Design review of a minibinder against 6-carboxy-5,6,7,8-tetrahydropterin synthase

The binder covered a mixed surface of 6-carboxy-5,6,7,8-tetrahydropterin synthase: a hydrophobic helix face, the loop following it, and a neighbouring region of strands and loops rich in histidine. The starting design, a helical protein of 85 residues, met this surface mainly through its first and third helices and the turn into its fourth.

Target sequence: MTVIAKTIEINMGHRLPNHNSKCRNLHGHRYKIEVGVQGELISSKGSSDEGMIIDFGDLKKIMVEIIDDVYDHGLVLSNEDHNLIQFLENPANGVKTKLVVVDFIPTVENLTRHWHDLLKPKLEEKKILLKYVKTWETPTCFAVYEDED

Starting binder sequence: GKEERKNFLKPILEFAGVDEDLAKKFVAVFEQVEDEEDQVGFIQFVLNKVILSDEEEINDEFEELLEKIEDALENGESLTKDAFQ

Computed backbone of the complex, before any changes:
Amino acid sequence: MTVIAKTIEINMGHRLPNHNSKCRNLHGHRYKIEVGVQGELISSKGSSDEGMIIDFGDLKKIMVEIIDDVYDHGLVLSNEDHNLIQFLENPANGVKTKLVVVDFIPTVENLTRHWHDLLKPKLEEKKILLKYVKTWETPTCFAVYEDED
Amino acid sequence: GKEERKNFLKPILEFAGVDEDLAKKFVAVFEQVEDEEDQVGFIQFVLNKVILSDEEEINDEFEELLEKIEDALENGESLTKDAFQ
Repeated sequence: MTVIAKTIEINMGHRLPNHNSKCRNLHGHRYKIEVGVQGELISSKGSSDEGMIIDFGDLKKIMVEIIDDVYDHGLVLSNEDHNLIQFLENPANGVKTKLVVVDFIPTVENLTRHWHDLLKPKLEEKKILLKYVKTWETPTCFAVYEDED
Repeated sequence: GKEERKNFLKPILEFAGVDEDLAKKFVAVFEQVEDEEDQVGFIQFVLNKVILSDEEEINDEFEELLEKIEDALENGESLTKDAFQ
């Protein structure tokens, strides 16, 4: 079965609030996110997308909507980061940085699963099977999440 | 207000792992900023620098940022622009 994949990159800040090392510091990474999908080939004879699983432009639009538009140049913080969240969410402070509050520790493992779970229903609406999400936190360190079934 | 922003600035620099002496310089420079929009811009530049910096480069990146902020203030330039590219 043919798998096709598309990547996007974002700059995002985070911290691991309970960690015993520098990861407890607030810091950023340039994340690369790869989405691998399968599906039936488009059989519409003469169409511009004949023979494709999905147009890469359409796949990119979904990835940008779910990931880039929400997270790029922003912060992802565990809901345990009460003081940081309170300051950032108070409009009187005037800060306009994107903020996503999550109920998990934002490790690359958990972020990859999180993005997989957000992408899956959108791809299923188009009859596209999400095979995996692969996220590089650095150029050499990544996590892969795929469904157990 | 300014006091609330100042009280947020110091912990952010500490959380990012900025050296104590450099963090004190940032706070001292922030105290010179009287315009509210420039105070917000100052905070947003600090946060953006954190977001764009890996943990190994943070102090070098923050030294460069402080120099740019000091130069802008000396020249009477606003801190509300996308000028720190």

All structures here were modelled, so every effect on binding is a prediction, not a measurement. Each variant was made from, and compared with, the working design, meaning the best one found up to then. All edits were to the binder.

1. When Phe15Asn was introduced, the prediction was for roughly steady binding. In the binder's first helix, Phe15 had packed against the target's Arg15 and Leu84 and made a backbone hydrogen bond with its Leu26. The smaller, polar asparagine only grazed target residues Arg24 to Leu26. Binder Val50 and Ser53 also lost their backbone bonds to the target's Gly28, while binder Gln44 gained contact with its Lys96. The contacts did not explain why these losses cost so little. The starting design was retained.

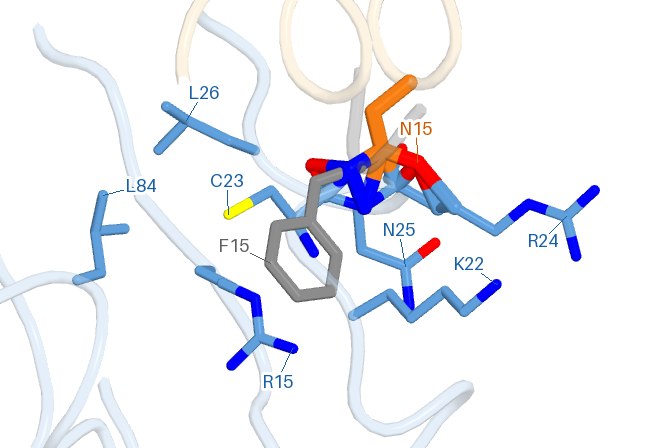
Phe15Asn near the target's Arg15, Leu26 and Leu84, with the old side chain in gray, the new one in orange and target residues in blue. The close-ups each come from a single predicted structure, whose polar contacts are dashed; a bond that most other predictions lack is treated as absent in the text.

2. Under Phe15Tyr, the modelled interface became stronger. Tyrosine kept the packing on the target's Arg15 and Leu84 and the backbone bond to its Leu26. No new contact accounted for the gain, though a ring tipped with a hydroxyl may suit a site bordered by both a leucine and a charged arginine. This variant became the working design.

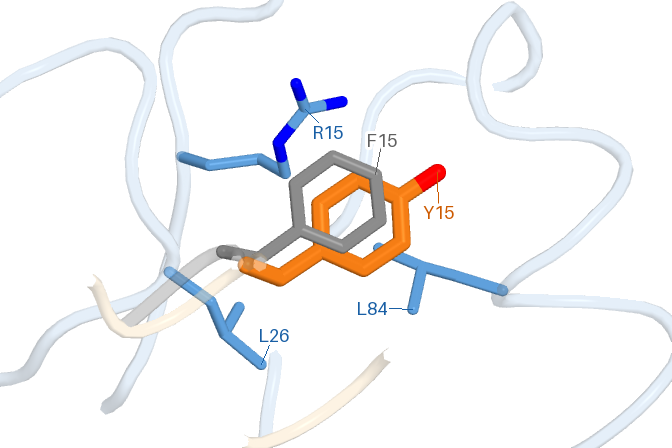
Phe15Tyr with the target's Arg15, Leu26 and Leu84.

3. Following Leu47Lys, the complex showed greatly impaired predicted binding. Leu47, in the binder's third helix, had rested on the target's Leu88, and with lysine the binder could no longer be placed reliably. A charge is costly to bury against a hydrophobic surface, which was the likely cause, although disturbance of the binder's own helix packing was also possible. Leu47 stayed.

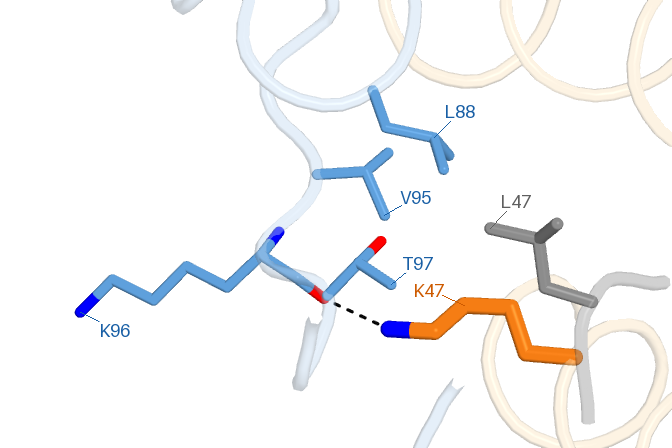
Leu47Lys with the target's Leu88, Val95, Lys96 and Thr97.

4. With Val50Ile and Ser53Thr introduced together, the model gave tighter binding. At the end of the binder's third helix, Ile50 packed on the target's Leu26 and His27 as valine had. Both it and Thr53, in the following loop, kept their backbone bonds to the target's Gly28, and binder Glu55 gained a hydrogen bond to its His27. The slightly larger, beta-branched side chains may have steadied this segment against the target strand, but neither edit could be credited alone. Both were carried forward.

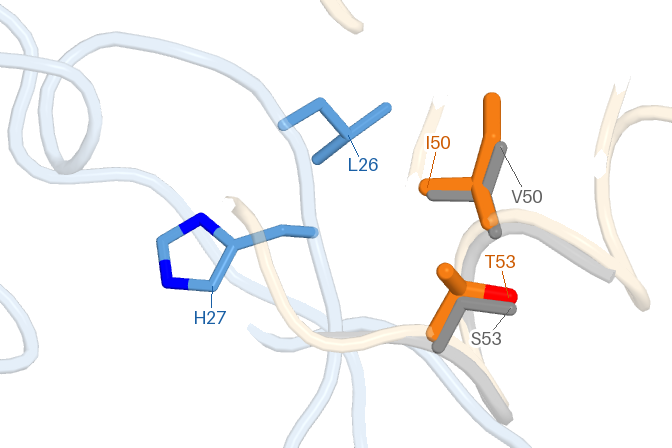
Val50Ile and Ser53Thr with the target's Leu26 and His27.

5. Under Glu4Leu and Gln44Lys, the predicted interface was neither appreciably stronger nor weaker. In the binder's first helix, position 4 exchanged a hydrogen bond to the target's Asn90 for packing on its Ala92. In the third helix, Gln44 had hydrogen-bonded to the target's Thr97 and Lys96 backbone, whereas lysine merely brushed its Val95. Binder Leu47 lost contact with Val95, and binder Asp54 gained a backbone bond to the target's Gly28. Either the lost polar bonds were worth little or the changes offset one another. Neither edit was kept.

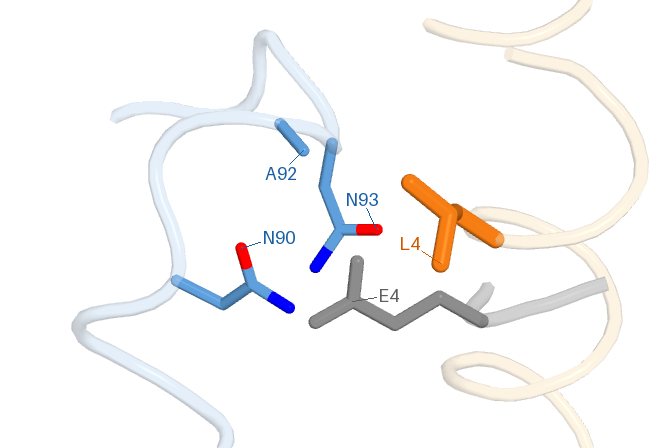
Glu4Leu with the target's Asn90, Ala92 and Asn93.

6. Following Ile12Thr, the modelled complex showed impaired binding. Ile12, in the binder's first helix, had only just reached the target's Leu84, and threonine made similarly faint contact with its Leu26 and Leu84. The target's Val95 also lost contact with binder Leu47 and gained it with Gln44. A shorter side chain bearing a hydroxyl was probably a poor match for these hydrophobic surroundings. The edit was dropped.

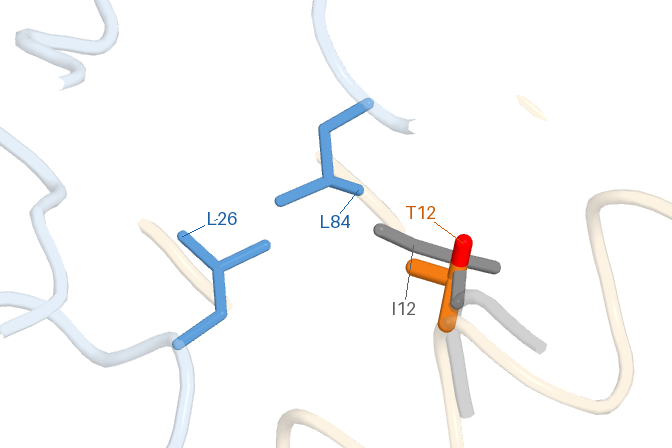
Ile12Thr with the target's Leu26 and Leu84.

7. Introducing Glu55Pro left predicted binding about where it had been. At the start of the binder's fourth helix, proline still packed on the target's Lys22 and His27 but could not make the glutamate's hydrogen bond to His27. Binder Gln44 also lost its bond to the target's Thr97, and Leu47 its packing on Val95. Proline is often tolerated in the first turn of a helix, and the bond to His27 appeared dispensable. Glu55 remained in the working design.

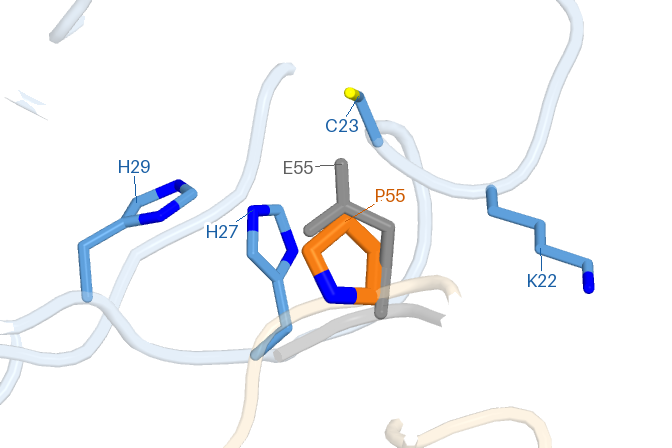
Glu55Pro with the target's Lys22, Cys23, His27 and His29.

8. Under Glu4Asn, the computed strength of the interface was essentially unchanged. The shorter, neutral asparagine gave up the hydrogen bond to the target's Asn90 and lay only in glancing contact with its Phe87 and Asn93. Together with variant 5, this suggested that position 4 contributed little, as is common for polar contacts open to water. The edit was not adopted.

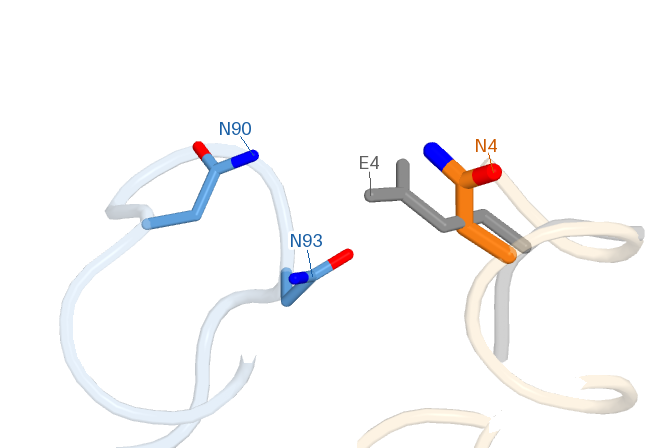
Glu4Asn with the target's Asn90 and Asn93.

9. Following Ile12Leu, the complex showed improved binding in the model. Where isoleucine had scarcely met the target's Leu84, leucine packed on its Phe87. Binder Asp54 gained hydrogen bonds to the target's Gly28 backbone and His29, binder Leu47 shifted from its Val95 to Thr97, and binder Gln44 lost its bond to Thr97. Leucine has the same volume as isoleucine but branches farther from the backbone, which probably let it reach the aromatic ring while also suiting the helix. Leu12 joined the working design.

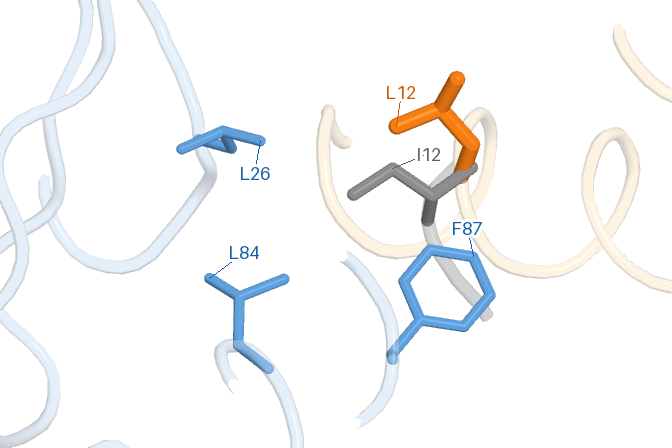
Ile12Leu with the target's Leu26, Leu84 and Phe87.

10. When Asp54Pro was introduced, predicted binding held about level. In the binder's loop, Asp54 had hydrogen-bonded to the target's Gly28 backbone and His29. Proline, which has no backbone amide hydrogen or polar side chain, only skimmed the target's His27 and Gly28, and binder Glu56 lost a salt bridge to its Lys22. These polar contacts may have added little, or a stiffer loop may have compensated for them. Asp54 was left in place.

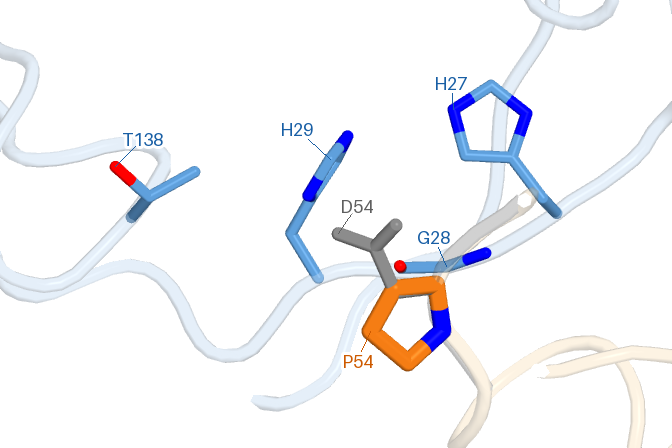
Asp54Pro with the target's His27, Gly28, His29 and Thr138.

11. Under Tyr15Gln, the predicted interface became much weaker. Glutamine kept the backbone bond to the target's Leu26 and the packing on its Leu84, but lost the tyrosine's contacts with its Arg15 and Phe87. The rest of the first helix seemed to resettle: binder Pro11 left the target's Phe87, binder Phe8 moved from Leu88 and Asn93 to Leu84, and binder Arg5 gained bonds to the backbone of Ala92 and Asn93. Tyrosine's ring may have helped seat the helix in this design. Since asparagine had earlier matched phenylalanine, however, aromaticity alone could not explain this position. Tyr15 was retained.

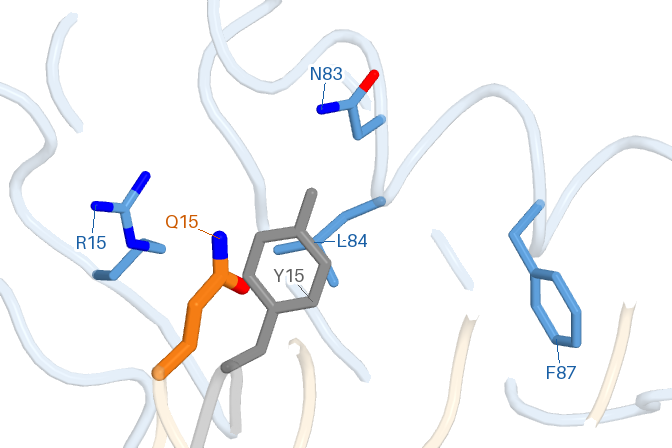
Tyr15Gln with the target's Arg15, Asn83, Leu84 and Phe87.

12. Following Phe8Tyr, the complex showed better predicted binding. In the binder's first helix, Phe8 had packed on the target's Phe87, Leu88 and Asn93; tyrosine kept Phe87 and lay against Pro91 and Ala92 instead. Binder Glu4 and Arg5 gained hydrogen bonds to the target's Asn93 backbone, and Arg5 also packed on its Ala92. The hydroxyl plausibly favored a ring position nearer the more exposed loop, helping the start of the helix settle there. The edit was carried forward.

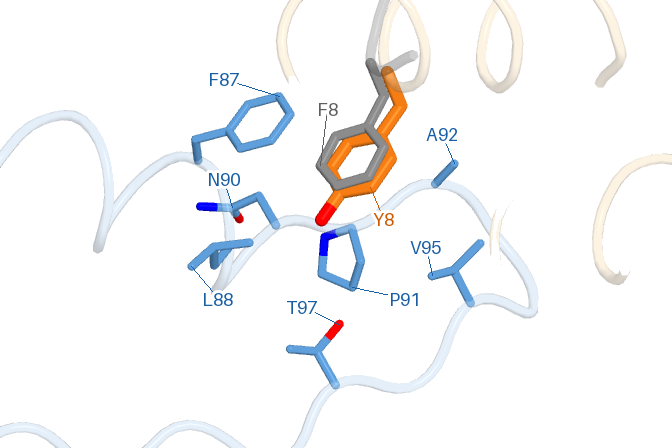
Phe8Tyr with the target's Phe87, Leu88, Pro91 and Ala92.

13. Introducing Leu12Arg and Glu36Gly gave far looser binding in the prediction. Leu12 had packed on the target's Phe87, while Glu36, in the binder's third helix, had been at the very fringe of its Asn93. The variant had no dependable bound position. A large, charged residue at position 12 was the likelier cause, given the earlier result with threonine, but glycine can destabilize a helix and the edits were not separated. Both were discarded.

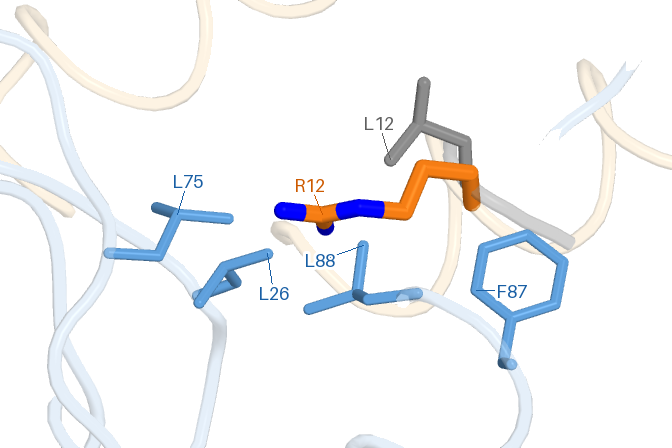
Leu12Arg, with the variant laid onto the earlier design's pose, near the target's Leu26, Leu75, Phe87 and Leu88.

14. Under Leu52Met, the modelled interface was about as strong as before. At the end of the binder's third helix, methionine packed on the target's Asn11 just as leucine had. This contact apparently accepted either hydrophobic side chain, with nothing gained from methionine's extra reach. Leu52 stayed.

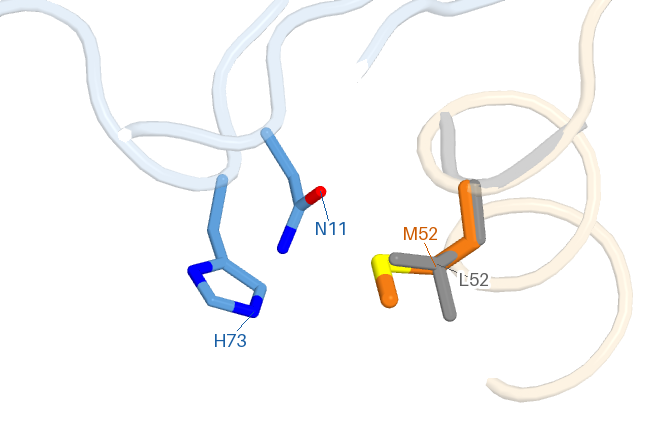
Leu52Met with the target's Asn11 and His73.

15. Following Leu12Ile and Gly17Pro, predicted binding was severely impaired. Isoleucine lost the packing on the target's Phe87 and found no stable replacement. In the loop after the binder's first helix, proline packed on the target's Asn25, which glycine had only grazed. Binder Glu4 and Arg5 lost their packing on the target's Ala92, and Glu4 its bond to Asn93, although binder Tyr8 gained contact with Asn93. Undoing the edit of variant 9 probably contributed, and proline may also have strained a turn that relied on glycine's flexibility. Neither edit was kept.

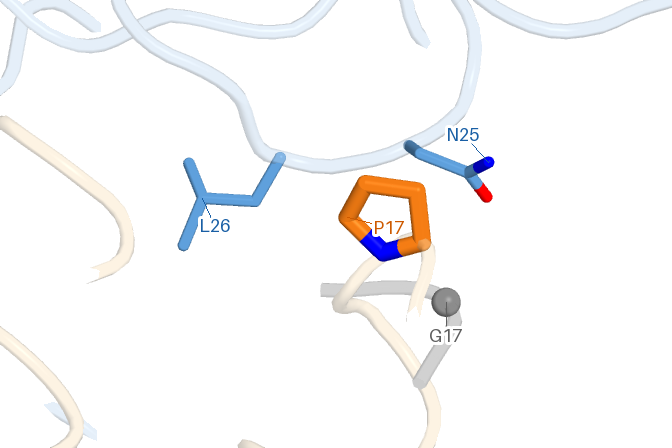
Gly17Pro with the target's Asn25 and Leu26.

16. With Thr53Leu introduced, the computed binding was looser. The loop residue kept its backbone bond to the target's Gly28, but binder Ile50 and Ile58 both lost their packing on its His27. Serine and threonine are small and can hydrogen-bond to nearby backbone, so the bulkier, nonpolar leucine may have altered the turn that held those neighbours in place. Thr53 was retained.

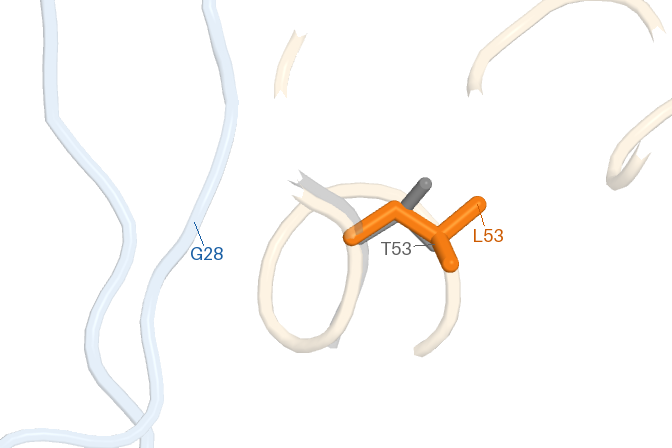
Thr53Leu with the target's Gly28.

17. Under Tyr8Arg and Glu55Asp, the predicted interface became far weaker. Arginine still packed on the target's Phe87 but no longer covered its Pro91 and Ala92. Binder Glu4 and Arg5 also came off Ala92, and Glu4 lost its bond to the target's Asn93. Aspartate kept the packing on the target's Lys22 and His27 without the hydrogen bond to His27. Because Glu55Pro had shed that bond at no clear cost, suspicion fell mainly on the loss of the ring at position 8, though this was not tested alone. Both edits were dropped.

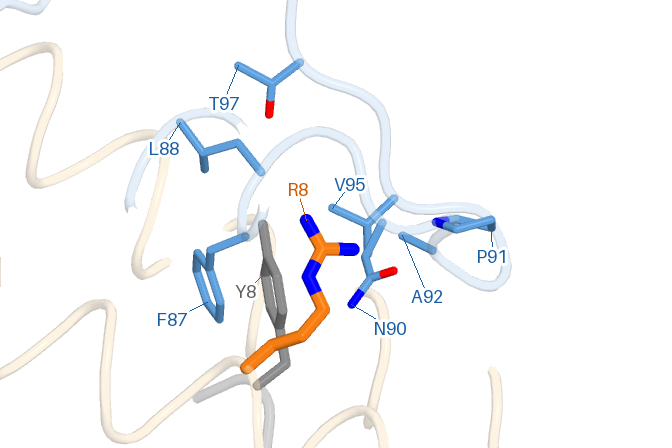
Tyr8Arg with the target's Phe87, Leu88, Pro91 and Ala92.

18. Following Arg5Lys, the complex showed practically unchanged binding in the model. Lysine, in the binder's first helix, kept the positive charge and the packing on the target's Ala92 but lost the hydrogen bond to its Asn93 backbone. That bond therefore seemed to matter little by itself. The working design kept Arg5.

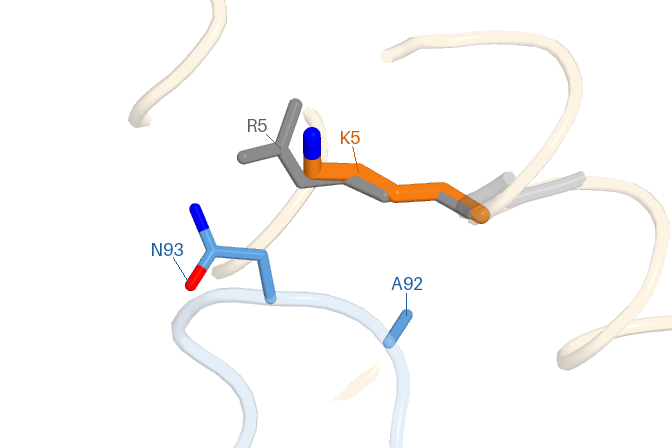
Arg5Lys with the target's Ala92 and Asn93.

The best design overall was variant 12, which carried Phe8Tyr, Ile12Leu, Phe15Tyr, Val50Ile and Ser53Thr. It was predicted to bind far better than the starting design, and its interface was modelled with confidence.

Final binder sequence: GKEERKNYLKPLLEYAGVDEDLAKKFVAVFEQVEDEEDQVGFIQFVLNKIILTDEEEINDEFEELLEKIEDALENGESLTKDAFQ

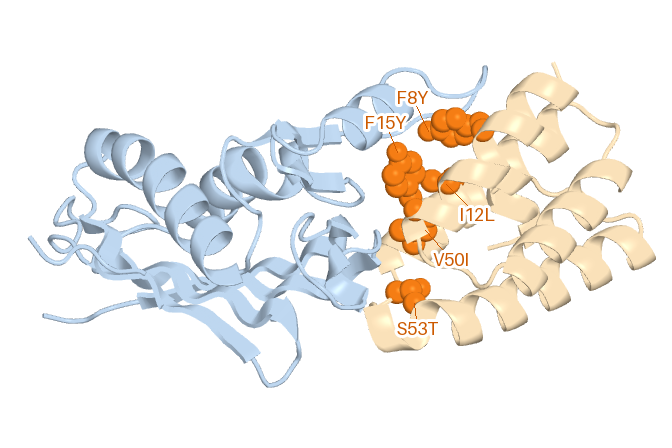
The final complex, with the target in pale blue, the binder in pale orange and side chains that differ from the start as orange spheres.

The predictions favored, above all, close packing of the binder's first helix around the target's Phe87. Tyrosine suited position 8, where it reached the target's Pro91 and Ala92. Leucine did better at 12 than the beta-branched residues, and tyrosine did best at 15, beside the target's Leu84. On the third helix, binder Val40, Ile43 and Gln44 covered the target's Val95, and leucine was strongly preferred to lysine at 47.

The other anchor in the models was backbone hydrogen bonding to the target's Gly28, where the favored binder pair was isoleucine at 50 and threonine at 53. Binder Ile51 packed on the target's Asn11, Met12, His73 and Leu75, but was never varied. Binder positions 4, 5, 52, 54 and 55 tolerated individual substitutions without predicted gain, even when hydrogen bonds were lost.

The predictions argued against lysine at binder position 47, threonine at 12, glutamine at 15 and leucine at 53. Arginine at 8 or 12 and proline at 17 also looked risky, though each was tried only alongside another edit. On the whole, this target was predicted to reward small refinements in the shape of packing side chains and to resist charge placed against its hydrophobic face.